Researcher: The target is a bacterial DUF3368 domain-containing protein, possibly just one domain of it, and the binder is a nanobody. Both are numbered sequentially, without an antibody scheme.

Target: MIIVSDTGPLAYLVAIDIADCLPQLYGQVFIPPTVLAELRHERSPAAAWASRPPPWLEVAAPRSIPADLSLDPGEREAIALALELGAERLLMDERQGREAAQALGLKVVEHWR

Starting nanobody: QVQLQESGGGLVQAGGSLRLSCAAAGRTDSIRRMGWFRQAPGKEREFVGTMWLGGGATYYADSVKGRFIISRDNAKNTVYLQMNSLKPEDTAVYYCAARVERVGYIDEFDYWGQGTQVTVSS

Where is the site?

Modeller: It spans the target's stretch from Pro53 to Arg63, strand residues Gln28 and Phe30, and helical Glu84 and Leu85. All structures and outcomes here are computed by prediction, and none is measured in an assay.

Researcher: What do Tyr105Phe and Ile106Leu do in the nanobody's CDR3?

Modeller: They are predicted to be neutral, so the start remains the running best. Without its hydroxyl, the ring keeps the target's Ala61 but leaves Pro62 and Arg63. Leu106 trades the target's Leu85 for Ala60 and Glu84.

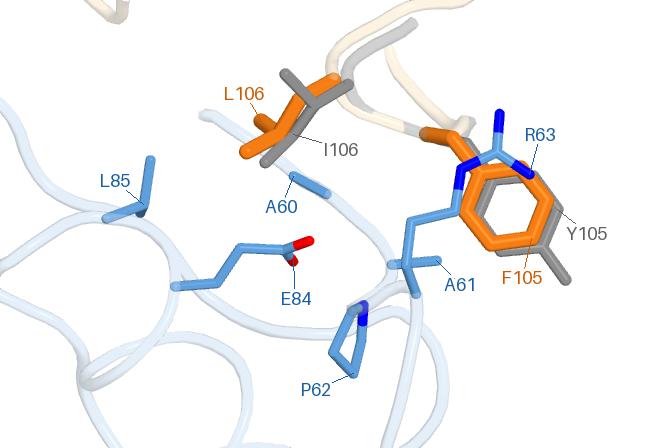
Tyr105Phe and Ile106Leu near target Ala60 to Arg63, Glu84 and Leu85, with old side chains gray, new ones orange and target residues blue. The close-ups each come from a single predicted structure, whose polar contacts are dashed; the text counts only contacts that most of the models share.

Researcher: And Tyr59Thr in CDR2, with Gly104Asn and Ile106Val?

Modeller: Predicted binding is far weaker, with no reliable pose. Tyr59 and Ile106 normally lean on the target's Leu85, and Gly104 hydrogen-bonds to Ala61's backbone. Shorter side chains may fall short, or asparagine may crowd that bond.

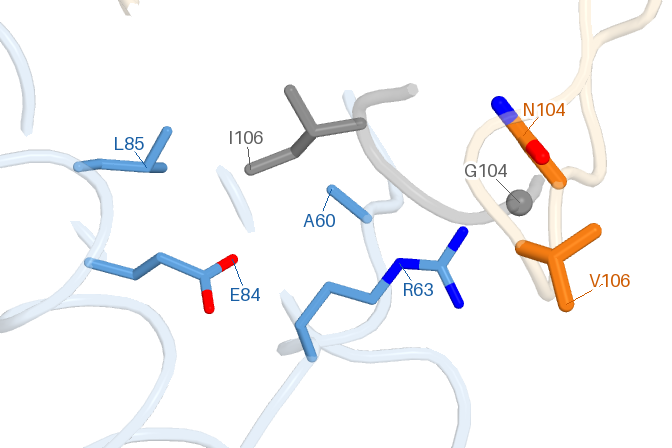
Ile106Val and Gly104Asn laid onto the earlier pose, with target Ala60, Arg63, Glu84 and Leu85.

Researcher: What about Gly55Ile and Gly56Glu in CDR2?

Modeller: The pair is predicted to be strongly deleterious. Both glycines offer backbone hydrogen bonds to the target's Gln28. Bulk might distort this loop, but the complex is too uncertain to tell.

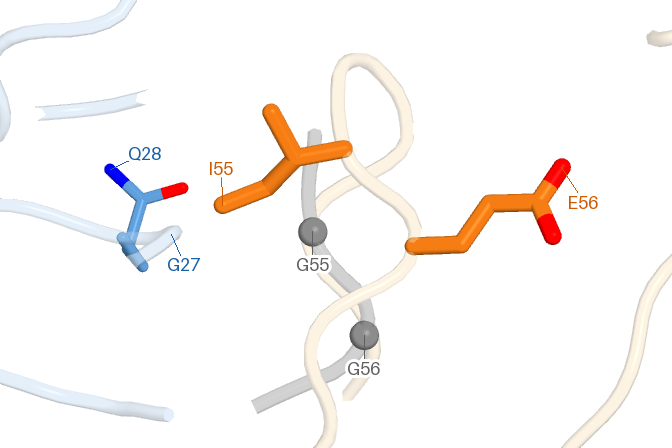
Gly55Ile and Gly56Glu with target Gly27 and Gln28.

Researcher: How does Gly55Leu fare with Gly104Val and Tyr105Ser?

Modeller: Much weaker binding is predicted, again without a dependable placement. The design enlarges the glycines bonding to the target's Gln28 and Ala61 and removes the ring lying along Ala61 to Arg63. Any of these could be responsible.

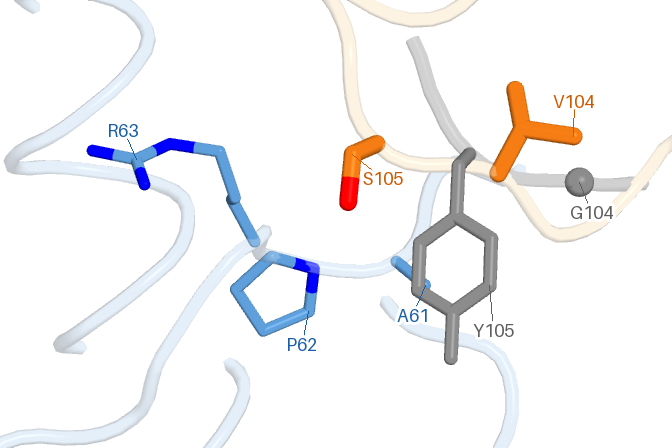
Gly104Val and Tyr105Ser with target Ala61, Pro62 and Arg63.

Researcher: And Tyr59Leu with Tyr105Ile?

Modeller: Predicted binding is weaker. Leu59 still meets the target's Leu85, but Ile105 keeps only Arg63, which the nanobody's Asp107 now also presses against. A branched side chain may cover Ala61 and Pro62 less well than a flat ring.

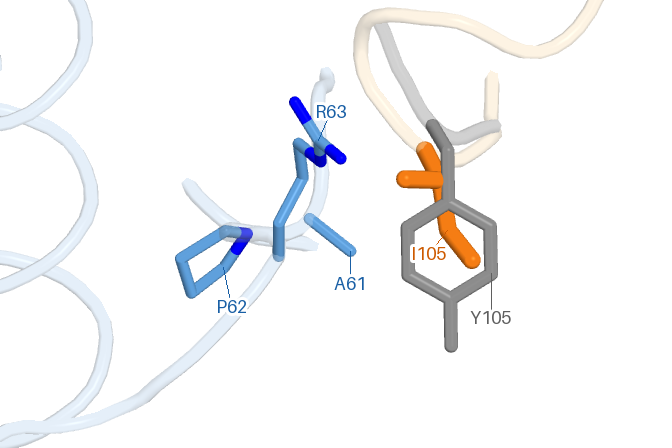
Tyr105Ile with target Ala61, Pro62 and Arg63.

Researcher: What comes of Gly54Leu in CDR2, with Tyr105Phe and Asp107Gln?

Modeller: This design is predicted to be beneficial and becomes the running best. Gly54 only grazes the target's Gln28, whereas leucine rests on Pro55 and Trp56, and the nanobody's Trp52 gains Gln28. Phe105 keeps tyrosine's contacts, while Gln107 gives up the salt bridge to Arg63. The new hydrophobic packing is a plausible cause, though it isn't isolated.

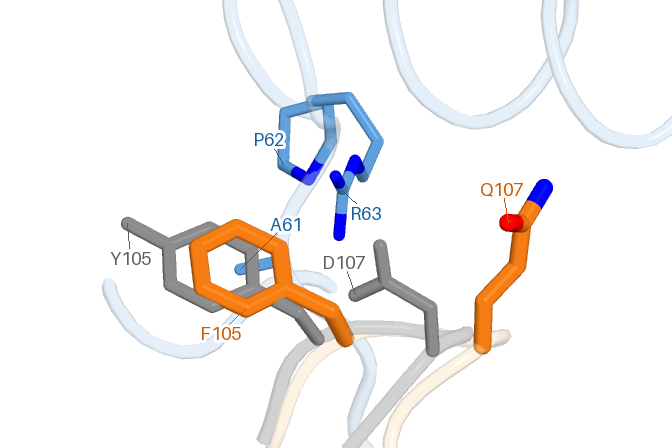
Tyr105Phe and Asp107Gln with target Ala61, Pro62 and Arg63.

Researcher: On that background, what do Gly55Ala, Gly56Val and Arg102Glu do?

Modeller: They greatly weaken predicted binding and leave no trustworthy pose. Arg102, in CDR3, donates hydrogen bonds to the target's backbone at Pro53, Pro54 and Leu57, which glutamate's side chain cannot do. Replacing the glycines beside Gln28 may also contribute.

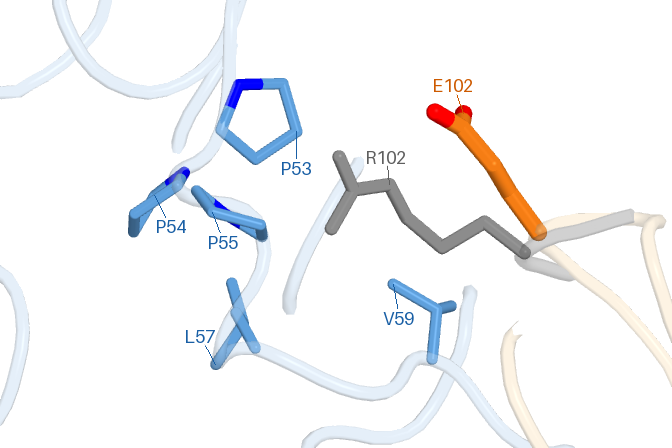
Arg102Glu with target Pro53, Pro54, Pro55, Leu57 and Val59.

Researcher: And Leu54Asp with Val103Glu?

Modeller: These are predicted to be highly deleterious. Asp54 hydrogen-bonds to the target's Gln28 and Trp56's backbone, but the packing on Pro55 and Trp56 goes, as does Gly55's bond to Gln28. Glu103 keeps the target's Val59 and loses Pro33. Charges probably suit these nonpolar surfaces poorly.

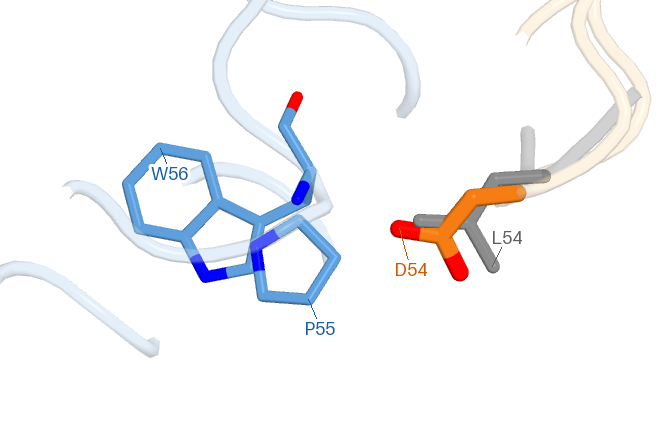
Leu54Asp with target Pro55 and Trp56.

Researcher: What about Leu54Ile with Gly55Ser?

Modeller: Predicted binding is stronger, making this the running best. Isoleucine keeps the target's Pro55 and Trp56. Serine, small and polar, nestles against Gly27 and Gln28 and hydrogen-bonds to the latter. The nanobody's Arg102 gains a backbone bond to Val59, although Val103 leaves Pro33. The two mutations can't be credited separately.

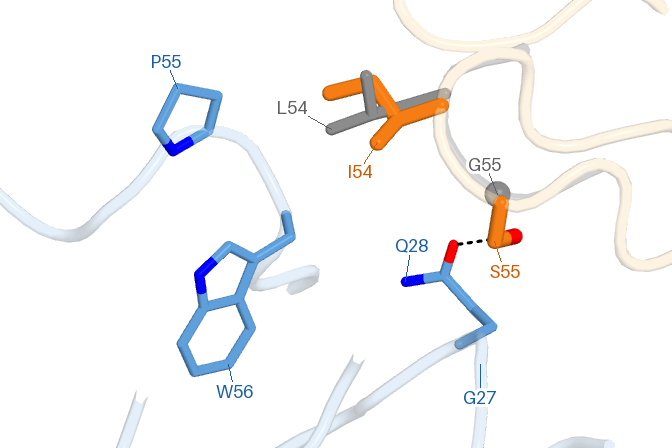
Leu54Ile and Gly55Ser with target Gly27, Gln28, Pro55 and Trp56.

Researcher: From there, how do Ile54Lys and Phe105Ser fare?

Modeller: Predicted binding is much weaker, and the nanobody has no clear placement. Both mutations remove hydrophobic side chains, one from the target's Pro55 and Trp56, the other from Ala61 and Arg63, so lost packing is a reasonable guess.

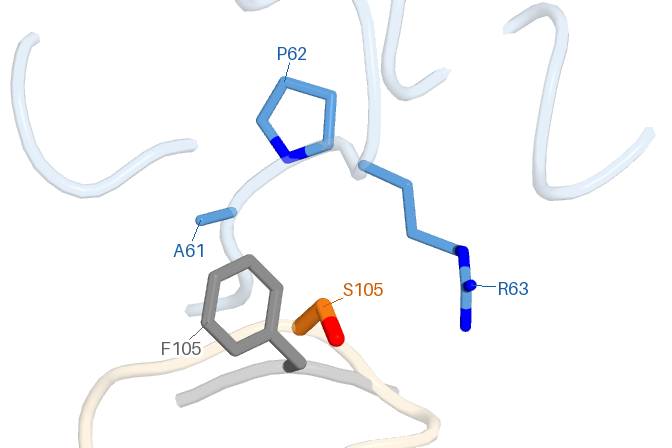
Phe105Ser with target Ala61, Pro62 and Arg63.

Researcher: And Tyr59Met, Val103Leu and Gly104Ile?

Modeller: The predicted effect is strongly deleterious. Met59 touches the target's Ile2 and Leu85 but lacks tyrosine's hydrogen bond to Glu84's backbone. Leu103 keeps Val59. Ile104 loses glycine's backbone bonds to Val59 and Ala61, and Arg102 loses its own to Val59. A side chain at 104 may push the backbones apart.

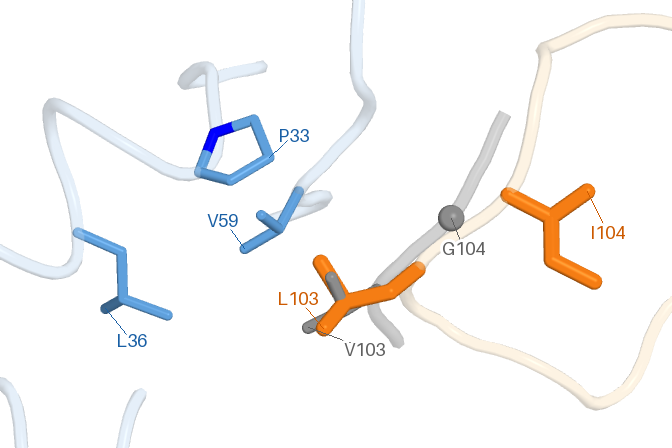
Gly104Ile and Val103Leu with target Pro33, Leu36 and Val59.

Researcher: What do Trp52Arg and Ile54Glu do in CDR2?

Modeller: Far weaker binding is predicted, with no credible pose. Trp52 spreads over the target's Gln28, Phe30 and Glu58, and Ile54 covers Pro55 and Trp56. Charged replacements presumably can't supply that nonpolar surface.

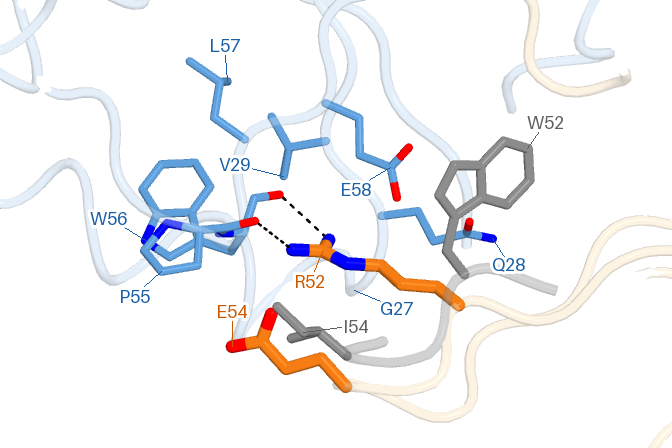
Trp52Arg and Ile54Glu with target Gly27 to Val29 and Pro55 to Glu58.

Researcher: What about the reversions Ile54Gly, Ser55Gly and Gln107Asp?

Modeller: Together they are predicted to be very deleterious. The nanobody's residues 55 to 57 make backbone bonds to the target's Gln28, but packing on Gly27, Gln28, Pro55 and Trp56 disappears, along with Tyr59's bond to Glu84. Asp107 merely brushes Arg63. Only Phe105 now differs from the start, so it seems unable to carry the gains alone.

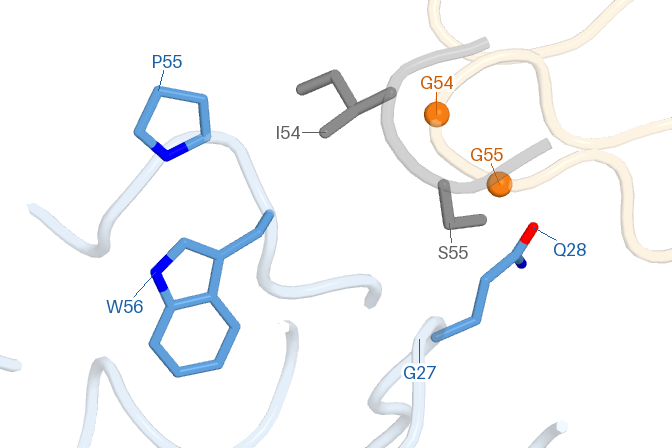
Ser55Gly and Ile54Gly with target Gly27, Gln28, Pro55 and Trp56.

Researcher: And Ser55Thr with Gly104Ala?

Modeller: Predicted binding weakens sharply. Thr55 keeps the target's Gly27 and the hydrogen bond to Gln28, but no longer packs against Gln28. Ala104 bonds to Val59 but not Ala61, and Arg102 loses its backbone bond to Val59. Each mutation adds just a methyl group, suggesting a tight fit at one or both positions.

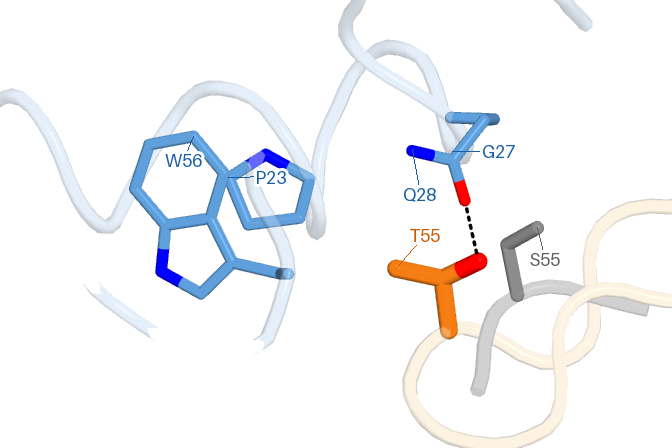
Ser55Thr with target Pro23, Gly27, Gln28 and Trp56.

Researcher: How does Arg32Tyr in CDR1 fare with Phe105Tyr and Gln107Asp?

Modeller: The design is predicted to be markedly deleterious. Tyr105 adds the target's Pro62 and Asp107 regains its salt bridge to Arg63. However, Tyr32 makes no lasting contact, whereas arginine pairs with Glu58 and bonds to the backbone of Pro55 and Leu57. The nanobody's Ser55 shifts its bond from Gln28 to Glu58, and Arg102's backbone bond to Val59 goes. Losing Arg32 is the likeliest cause.

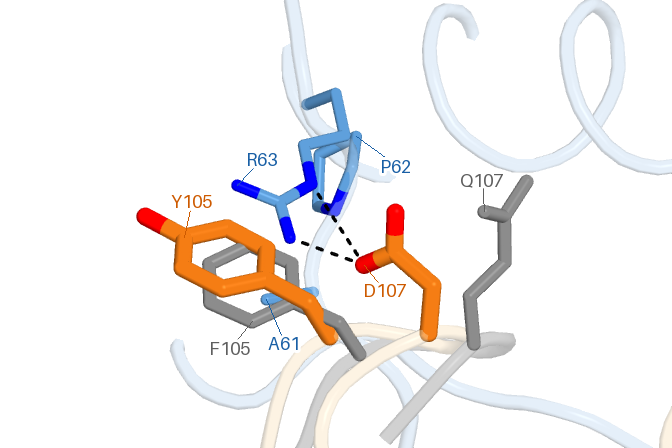
Phe105Tyr and Gln107Asp with target Ala61, Pro62 and Arg63.

Researcher: And Ile54Arg, Ser55Thr and Ile106Thr?

Modeller: Predicted binding is far weaker, with no settled pose to explain it. Arginine brings charge to the target's Pro55 and Trp56, Thr55 adds bulk beside Gln28, and Thr106 is smaller and more polar than the isoleucine touching Phe30, Ala60 and Leu85.

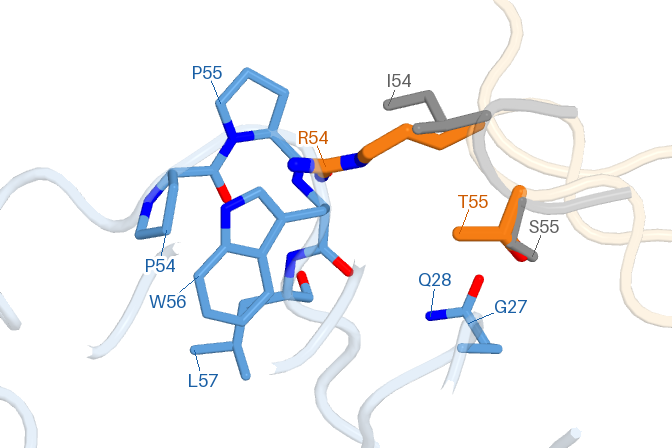
Ser55Thr and Ile54Arg laid onto the earlier pose, with target Gly27, Gln28 and Pro54 to Leu57.

Researcher: Which design is best overall?

Modeller: The one carrying Gly54Ile, Gly55Ser, Tyr105Phe and Asp107Gln. Its predicted binding is far stronger than the start's, and its modelled interface is confident.

Final nanobody: QVQLQESGGGLVQAGGSLRLSCAAAGRTDSIRRMGWFRQAPGKEREFVGTMWLISGATYYADSVKGRFIISRDNAKNTVYLQMNSLKPEDTAVYYCAARVERVGFIQEFDYWGQGTQVTVSS

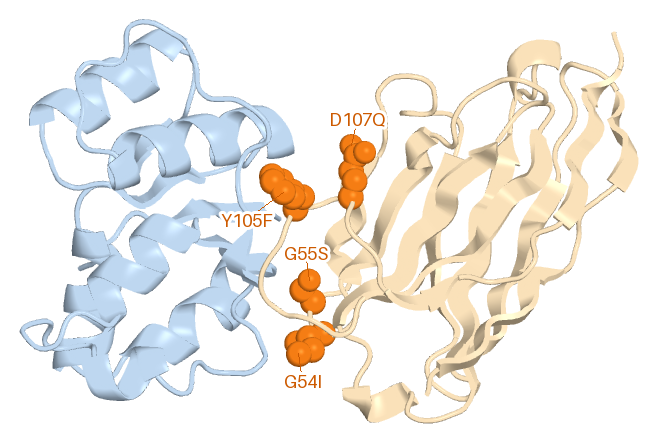
The whole final complex, target pale blue and binder pale orange, with side chains that differ from the start as orange spheres.

Researcher: What does this target want from a binder?

Modeller: The predictions favor hydrogen bonds to its exposed backbone, flanked by hydrophobic packing, though every design changes several positions, so individual roles are inferred. The nanobody's Arg32 and Arg102 bond to the backbone between the target's Pro53 and Leu57, while Arg32 and Arg33 pair with Glu58. Gly104 lets CDR3's backbone meet Val59 and Ala61.

In CDR2, they favor isoleucine or leucine at 54 against the target's Pro55 and Trp56, a small serine at 55 beside Gln28, Trp52 over Phe30, and Tyr59 by Glu84 and Leu85. In CDR3, they favor Val103 on Val59, an aromatic ring at 105 along Ala61 and Arg63, and a hydrophobic residue at 106 near Ala60. The salt bridge from 107 appears dispensable.

They argue against charge at 54, anything larger than serine at 55, replacing Gly104, and giving up Arg32 or Arg102.